# Editing a nanobody against a Fusobacterium histidine kinase

The binder, a 113-residue nanobody, covered a patch of largely nonpolar strands edged by charged loops and helices. Its target was a Fusobacterium histidine kinase, possibly just one domain of that protein. All structures and outcomes here were computed, and none was checked by experiment.

Target sequence: MMIGIFNKTEITVHLAQEYLDFPMVSRSLARRILSNIDKFKVVFLDFENIETIGQGFADEIFRVFKNKHPEISVIPLNTNEEIDFMIKRATNTKF

Starting binder: DVQLQASGGGSVQAGGSLRLSCVASQNISGLEAMGWYRQVPGSQRERVALIADTKIIYAGSVEGRFTISRDNAKNSIYLQMNNLKPEDSAVYYCRAYNNEFYWGQGTQVTVSS

This is the structural model for those sequences.
Amino acid sequence: MMIGIFNKTEITVHLAQEYLDFPMVSRSLARRILSNIDKFKVVFLDFENIETIGQGFADEIFRVFKNKHPEISVIPLNTNEEIDFMIKRATNTKF
Amino acid sequence: DVQLQASGGGSVQAGGSLRLSCVASQNISGLEAMGWYRQVPGSQRERVALIADTKIIYAGSVEGRFTISRDNAKNSIYLQMNNLKPEDSAVYYCRAYNNEFYWGQGTQVTVSS
Repeated sequence: MMIGIFNKTEITVHLAQEYLDFPMVSRSLARRILSNIDKFKVVFLDFENIETIGQGFADEIFRVFKNKHPEISVIPLNTNEEIDFMIKRATNTKF
Repeated sequence: DVQLQASGGGSVQAGGSLRLSCVASQNISGLEAMGWYRQVPGSQRERVALIADTKIIYAGSVEGRFTISRDNAKNSIYLQMNNLKPEDSAVYYCRAYNNEFYWGQGTQVTVSS
């Protein structure tokens, strides 16, 4: 029965609800969000009620973290076109 | 780039069923997520169902009536739509995510009362 506590391999982070007073612009906020999720296989990031994100925020999550943890899927939900563009821009940065 | 081809739309009476299909141009086991969206004129596209690895998400309005499934051998996902209602009438789009989003062309579903 204790195994059931650790059976989840996914988490959903509701960004607007969980980070109410934080604009989604900085790498430091991105790192704070990411510090809680590195043990999951699938992470849903819910962008409902988020109108824009910053380049540093997108880069830290969708390039830096994903390169460091290729085994973790980070799936954006409820994005608008601007957020989709910022994610695409971040993932197209090559090193 | 991932290319997606959706099919299976059509007209059906309320209470009926339809099955949508979406074929991807590459192995779907390599895609982080795939799903179905729908749009009625004058509204934004809304997520209907999404599958990522073994995890599935449904919109509340379709839960219990619609089922998303995946067939890696056919590079396809499906949406089985049961107990269809007039409010399910929309253009349905297949979508994939792998570092960025890809859309298929729409397929019209029309449910008459």

Numbering runs sequentially along each chain, without an antibody scheme. At the start, the binder's CDR2 lay over target F44, while CDR1 and CDR3 met target I75 and P76. Salt bridges reached target E10, K41, K66, D84 and K88. Every edit was to the binder, and each round was compared with the running best.

## Round 1: I to L at position 57

This variant was predicted to be affinity-enhancing and became the running best. In CDR2, I57 had rested against target F44. L57 kept that contact and also reached target L77, suggesting that branching farther from the backbone suited this nonpolar strand surface.

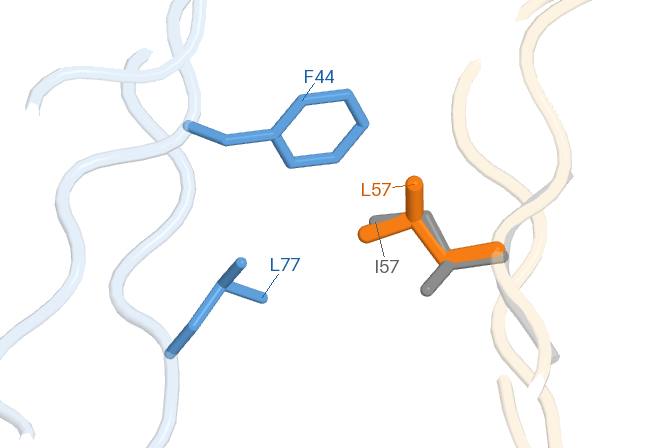
I to L at position 57 beside target F44 and L77, with the old side chain gray, the new one orange and target residues blue. Dashes in these pictures mark polar contacts in a single prediction; the text follows the consensus of the predictions, so the two can differ.

## Round 2: E to V at position 32, K to T at position 55

With these edits, modelled binding was compromised, and both were dropped. In CDR1, V32 traded a salt bridge to target K66 for contact with I75. In CDR2, T55 still touched target E10 and F44 but lost the lysine's salt bridge to E10 and hydrogen bond to T9. Binder A52, D53 and L57 also lost packing. Neither edit could be blamed alone.

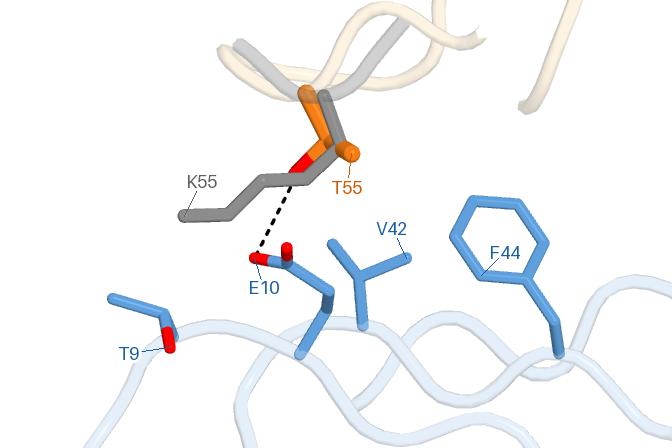
K to T at position 55, with target T9, E10, V42 and F44.

## Round 3: K to A at position 55, F to Q at position 101

What this pair did was sharply reduce predicted binding, so it was discarded. K55 had lain against target T9, E10 and F44, and F101 in CDR3 against P76 and D84. Removing nonpolar surface at both sites may have been too much, but the variant had no reliable placement from which to read contacts.

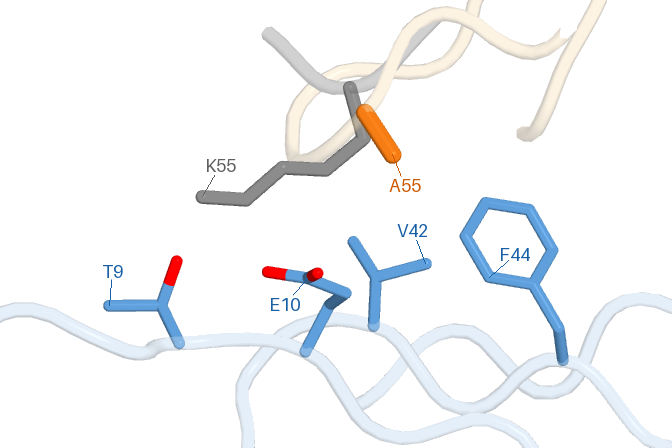
K to A at position 55, laid onto the earlier design's pose, with target T9, E10, V42 and F44.

## Round 4: D to Q at position 53

When the binder took on this edit, its predicted engagement was impaired, and the running best stood. In CDR2, D53 had formed a salt bridge with target K41; Q53 lay on V42 and F44 instead. The binder shifted, and despite new contacts from its E32 and Q44, its A33, L50 and K55 came away from target I75, F44 and E10, respectively. That shift may explain the cost in this background.

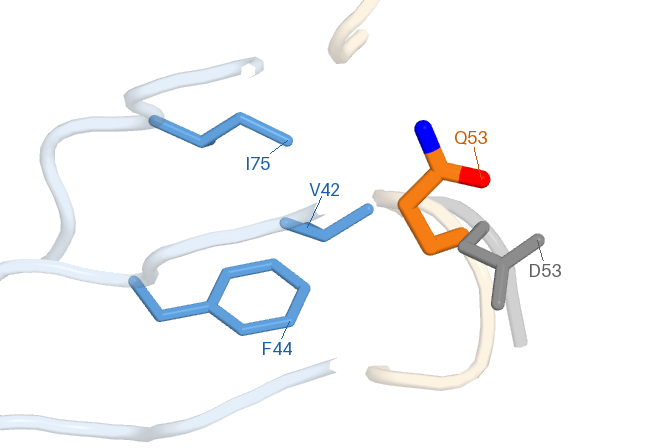
D to Q at position 53, with the old binder laid onto the new pose, near target V42, F44 and I75.

## Round 5: K to V at position 55

This edit amounted to an upgrade in predicted binding and was carried forward. V55 gave up the salt bridge to target E10 and the hydrogen bond to T9, but packed against E10, F44 and now V42. A compact nonpolar side chain apparently suited these strands better than a long, charged one. The gain came even though binder L57 lost touch with target L77.

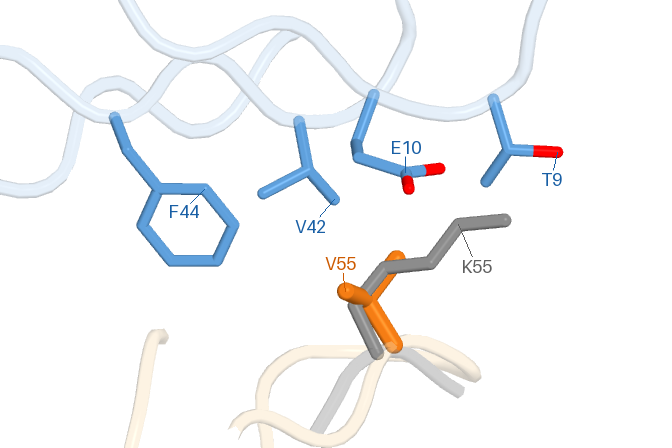
K to V at position 55, with target T9, E10, V42 and F44.

## Round 6: Y to L at position 97

This variant was predicted to be strongly affinity-lowering and was set aside. In CDR3, Y97 had covered target I75 and P76, whereas L97 reached only I75. Leucine probably lacked the ring's reach and flat face, and renewed contact between binder L57 and target L77 did not compensate.

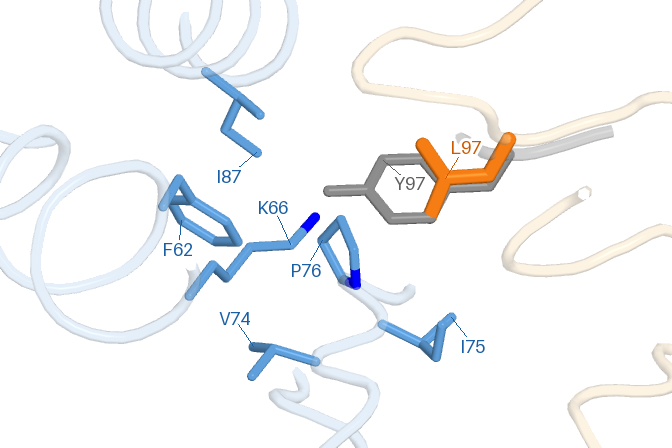
Y to L at position 97, with target F62, K66, V74, I75, P76 and I87.

## Round 7: D to N at position 53

With this edit, modelled binding was essentially untouched, and D53 stayed. Neutral N53 lost the salt bridge to target K41 and only grazed K41 and V42, while binder N99 gained a hydrogen bond to target K66. The bridge therefore seemed dispensable, or its loss was offset.

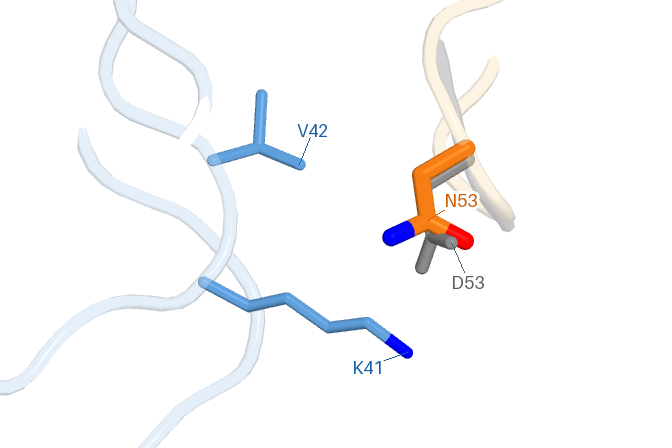
D to N at position 53, with target K41 and V42.

## Round 8: D to F at position 53, F to Q at position 101

Together, these edits cut predicted binding sharply, and neither was kept. F53 lost the K41 salt bridge and merely brushed target T9 and V42. Q101 hydrogen-bonded to target D84 but no longer covered P76. Binder R95 exchanged its D84 salt bridge for a hydrogen bond to the P76 backbone, and framework R47 left target L77. Q101 had also featured in round 3, making it suspect, though it was never tested alone.

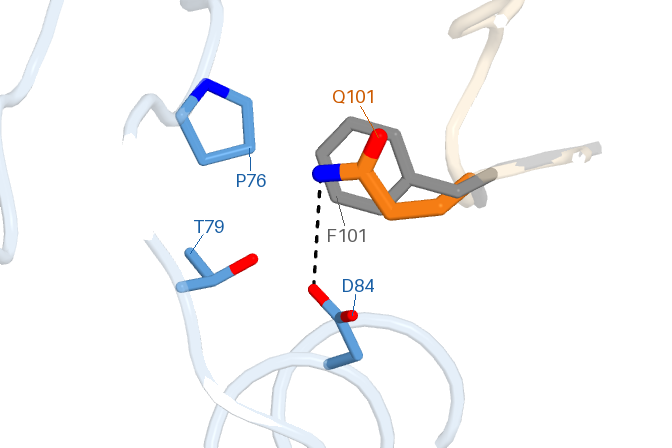
F to Q at position 101, with target P76, T79 and D84.

## Round 9: L to I at position 50, Y to M at position 97

Once the binder took on this pair, its expected engagement was severely impaired, and the running best stood. No dependable pose emerged. L50 in CDR2 had sat on target F44, and Y97 on I75 and P76. Both replacements were nonpolar, so shape may have mattered, but their effects could not be separated.

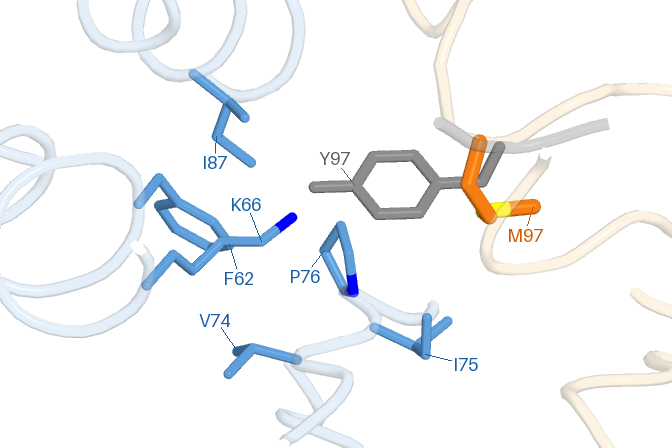
Y to M at position 97, with target F62, K66, V74, I75, P76 and I87.

## Round 10: T to R at position 54

This was a neutral edit for predicted binding and was not adopted. In CDR2, T54 had only skimmed target T9, and R54 found no lasting partner. The position probably faced mostly solvent, leaving room for a long, charged side chain.

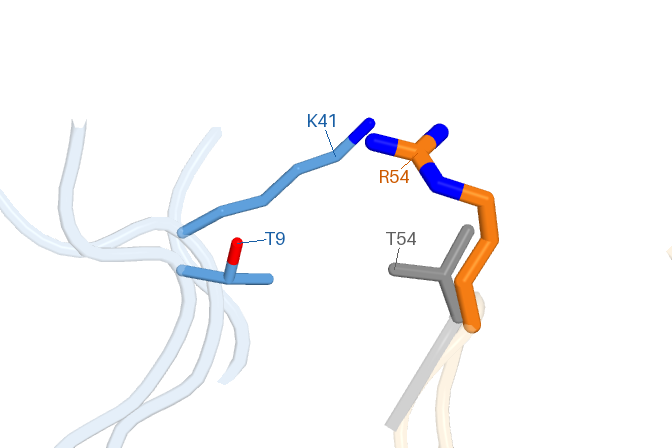
T to R at position 54, with target T9 and K41.

## Round 11: E to D at position 32, D to Q at position 53

This variant was predicted to be affinity-enhancing and became the running best. The shorter D32 kept the salt bridge to target K66, hydrogen-bonded to S73 and packed against S73 and I75. Q53 replaced its K41 salt bridge with hydrogen bonds to S73 and the backbones of K41 and E71, while resting on K41 and V42. Binder A52 moved from target F44 to V42, and Y97 reached target I87.

Q53 alone had lowered predicted binding in round 4, before V55 was present. Its amide could both donate and accept hydrogen bonds, but using that ability may have depended on D32, V55 or both. Neither new edit could take sole credit.

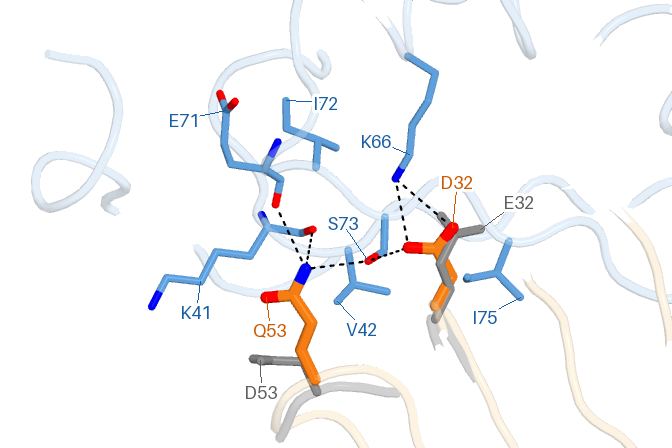
E to D at position 32 and D to Q at position 53, with target K41, V42, K66, E71, I72, S73 and I75.

## Round 12: E to Q at position 100

With this edit, computed binding was about the same, and E100 remained. In CDR3, Q100 lost the salt bridge to K88 on a target helix but still lay against that lysine. A similarly shaped polar side chain appeared to be enough.

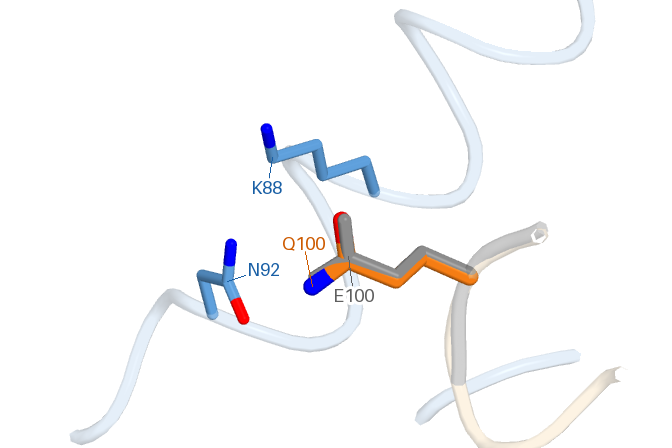
E to Q at position 100, with target K88 and N92.

## Round 13: L to Y at position 50

What this edit did was greatly reduce predicted binding, so it was dropped. L50 had packed on target F44, while Y50 lay against I75 and L77 instead. The larger ring may not have fitted beside F44, and its new contacts seemed a poor substitute.

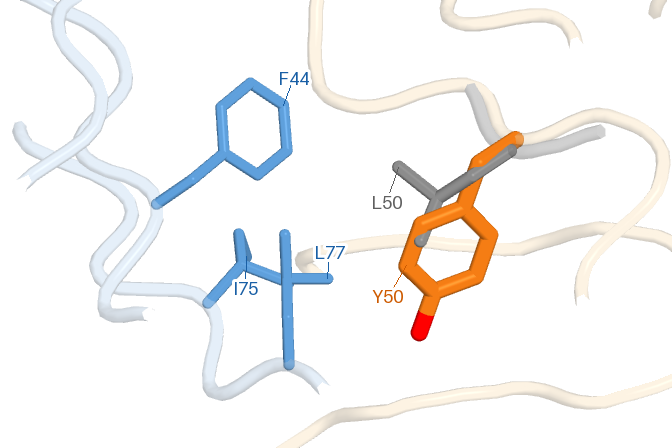
L to Y at position 50, with target F44, I75 and L77.

## Round 14: E to L at position 100

When the binder took on leucine here, its modelled engagement was impaired, and the edit was not kept. L100 still touched target K88, without the salt bridge, while binder D32 slipped off target I75 and Y97 off I87. Since glutamine had been tolerated, lost polarity or a branched shape was a likelier cause than lost charge.

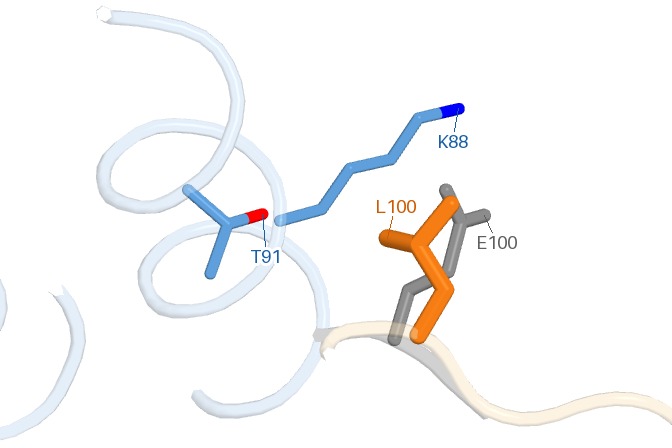
E to L at position 100, with target K88 and T91.

## Round 15: L to E at position 50

This edit was a large downgrade to predicted binding and was discarded. E50 left target F44 for L77, probably placing its charge unfavorably on a nonpolar surface. Binder D32 also lost target S73 and I75, and new contacts from binder A52 and N99 did not make up for it. As with tyrosine, the decline accompanied a departure from F44.

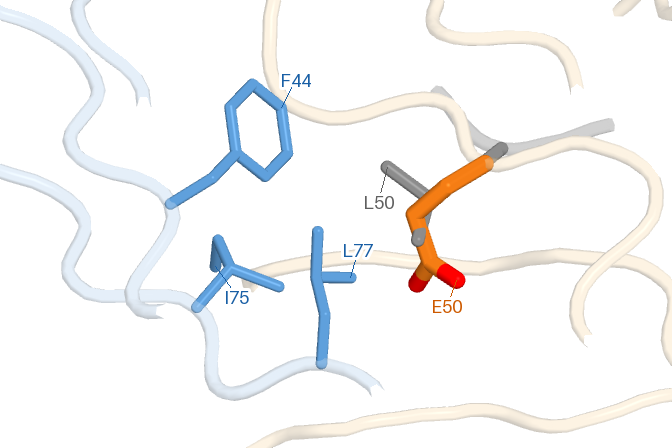
L to E at position 50, with target F44, I75 and L77.

## Round 16: Y to I at position 97

This variant was predicted to be strongly affinity-lowering, and Y97 stayed. Tyrosine had spanned target I75, P76 and I87, but I97 hardly reached the first two. Binder F101 picked up I87, and A52 and N99 gained contacts, yet D32 lost target S73 and L50 lost F44. The ring may have helped seat the other loops too.

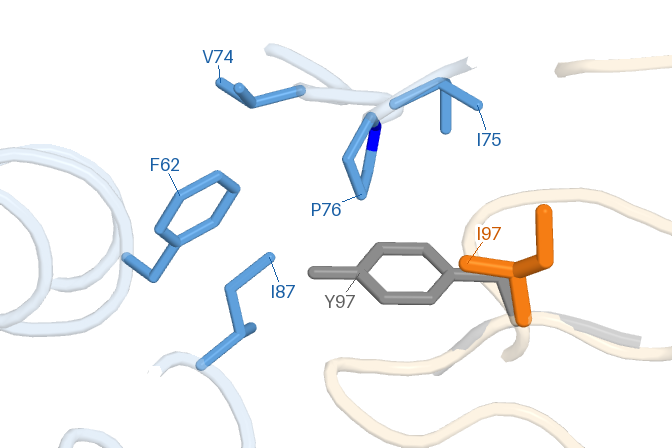
Y to I at position 97, with target F62, V74, I75, P76 and I87.

## Round 17: Y to V at position 97

With this edit, expected binding was badly compromised, and the running best stood. V97 held none of tyrosine's contacts steadily, and binder E100 lost both its packing and its salt bridge with target K88. Valine was presumably too short to span the gap.

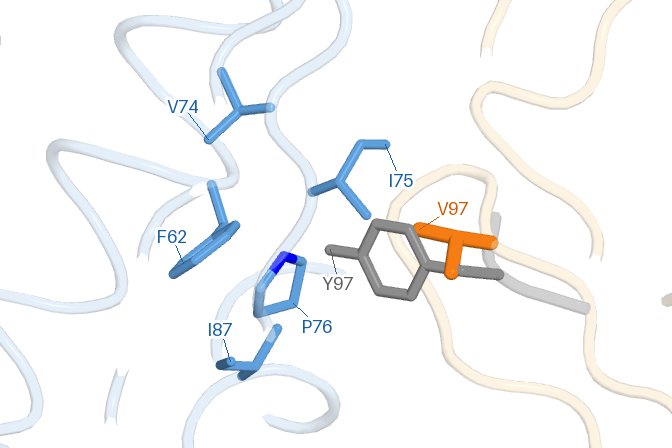
Y to V at position 97, with target F62, V74, I75, P76 and I87.

## Round 18: R to K at position 95

What this edit did was leave predicted binding roughly as it was, and it was not carried forward. In CDR3, R95 had formed a salt bridge with target D84, while K95 made no persistent contact. That bridge apparently contributed little.

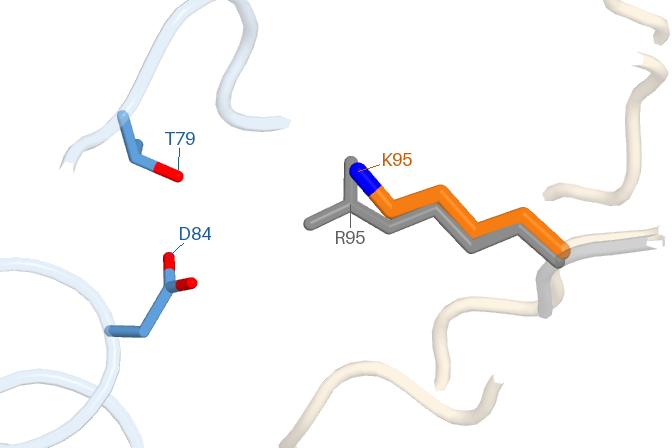
R to K at position 95, with target T79 and D84.

## Round 19: D to F at position 32, Q to E at position 53

Once the binder took on these edits, its predicted engagement was severely impaired, and both were dropped. The variant could not be placed with confidence. F32 could not have reproduced aspartate's polar bonds to target K66 and S73, and E53 lacked the amide that could donate hydrogen bonds to the backbone of K41 and E71. Either or both might have been responsible.

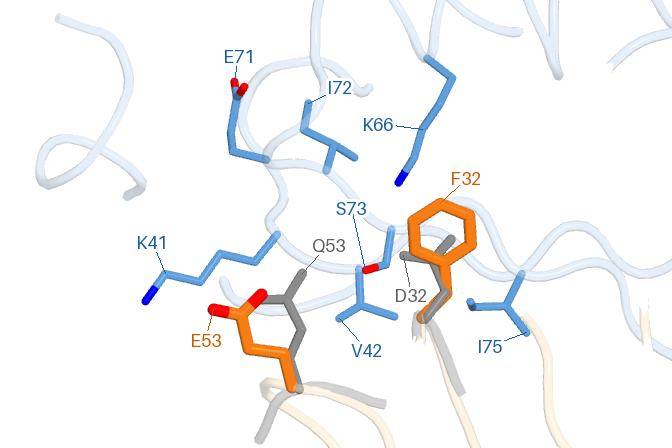
D to F at position 32 and Q to E at position 53, laid onto the earlier design's pose, with target K41, V42, K66, E71, I72, S73 and I75.

## The overall best

The design from round 11 was the overall best, carrying D32, Q53, V55 and L57. It was predicted to bind far better than the starting nanobody, and its interface was modelled with confidence.

Final binder: DVQLQASGGGSVQAGGSLRLSCVASQNISGLDAMGWYRQVPGSQRERVALIAQTVILYAGSVEGRFTISRDNAKNSIYLQMNNLKPEDSAVYYCRAYNNEFYWGQGTQVTVSS

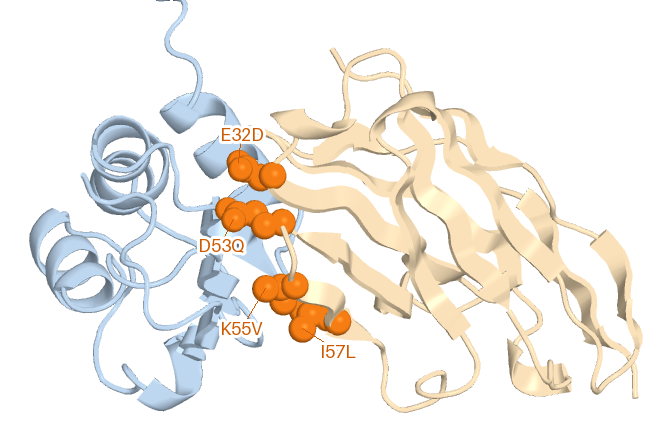
The whole final complex, with the target pale blue, the binder pale orange and side chains that differ from the start as orange spheres.

## What this target wants

The predictions favored close nonpolar packing on the target's strands. Binder Y97 covered target I75, P76 and I87, and every smaller aliphatic replacement tested alone was costly. Around target F44, they favored leucine at binder positions 50 and 57 and valine at 55. Tyrosine and glutamate were both poor choices at 50. Keeping F101 over target P76 also looked prudent, although that evidence came only from paired edits.

At the polar edge, the predictions favored D32 and Q53 together, in a binder already carrying V55, bonding to target K66, S73 and the backbones of K41 and E71. Position 100 did best with glutamate or glutamine beside target K88, while position 54 tolerated arginine. The salt bridges to target E10, K41, D84 and K88 could each be given up without a predicted penalty, given a suitable replacement. The edits to avoid were above all those that removed the ring at 97 or pulled position 50 off target F44.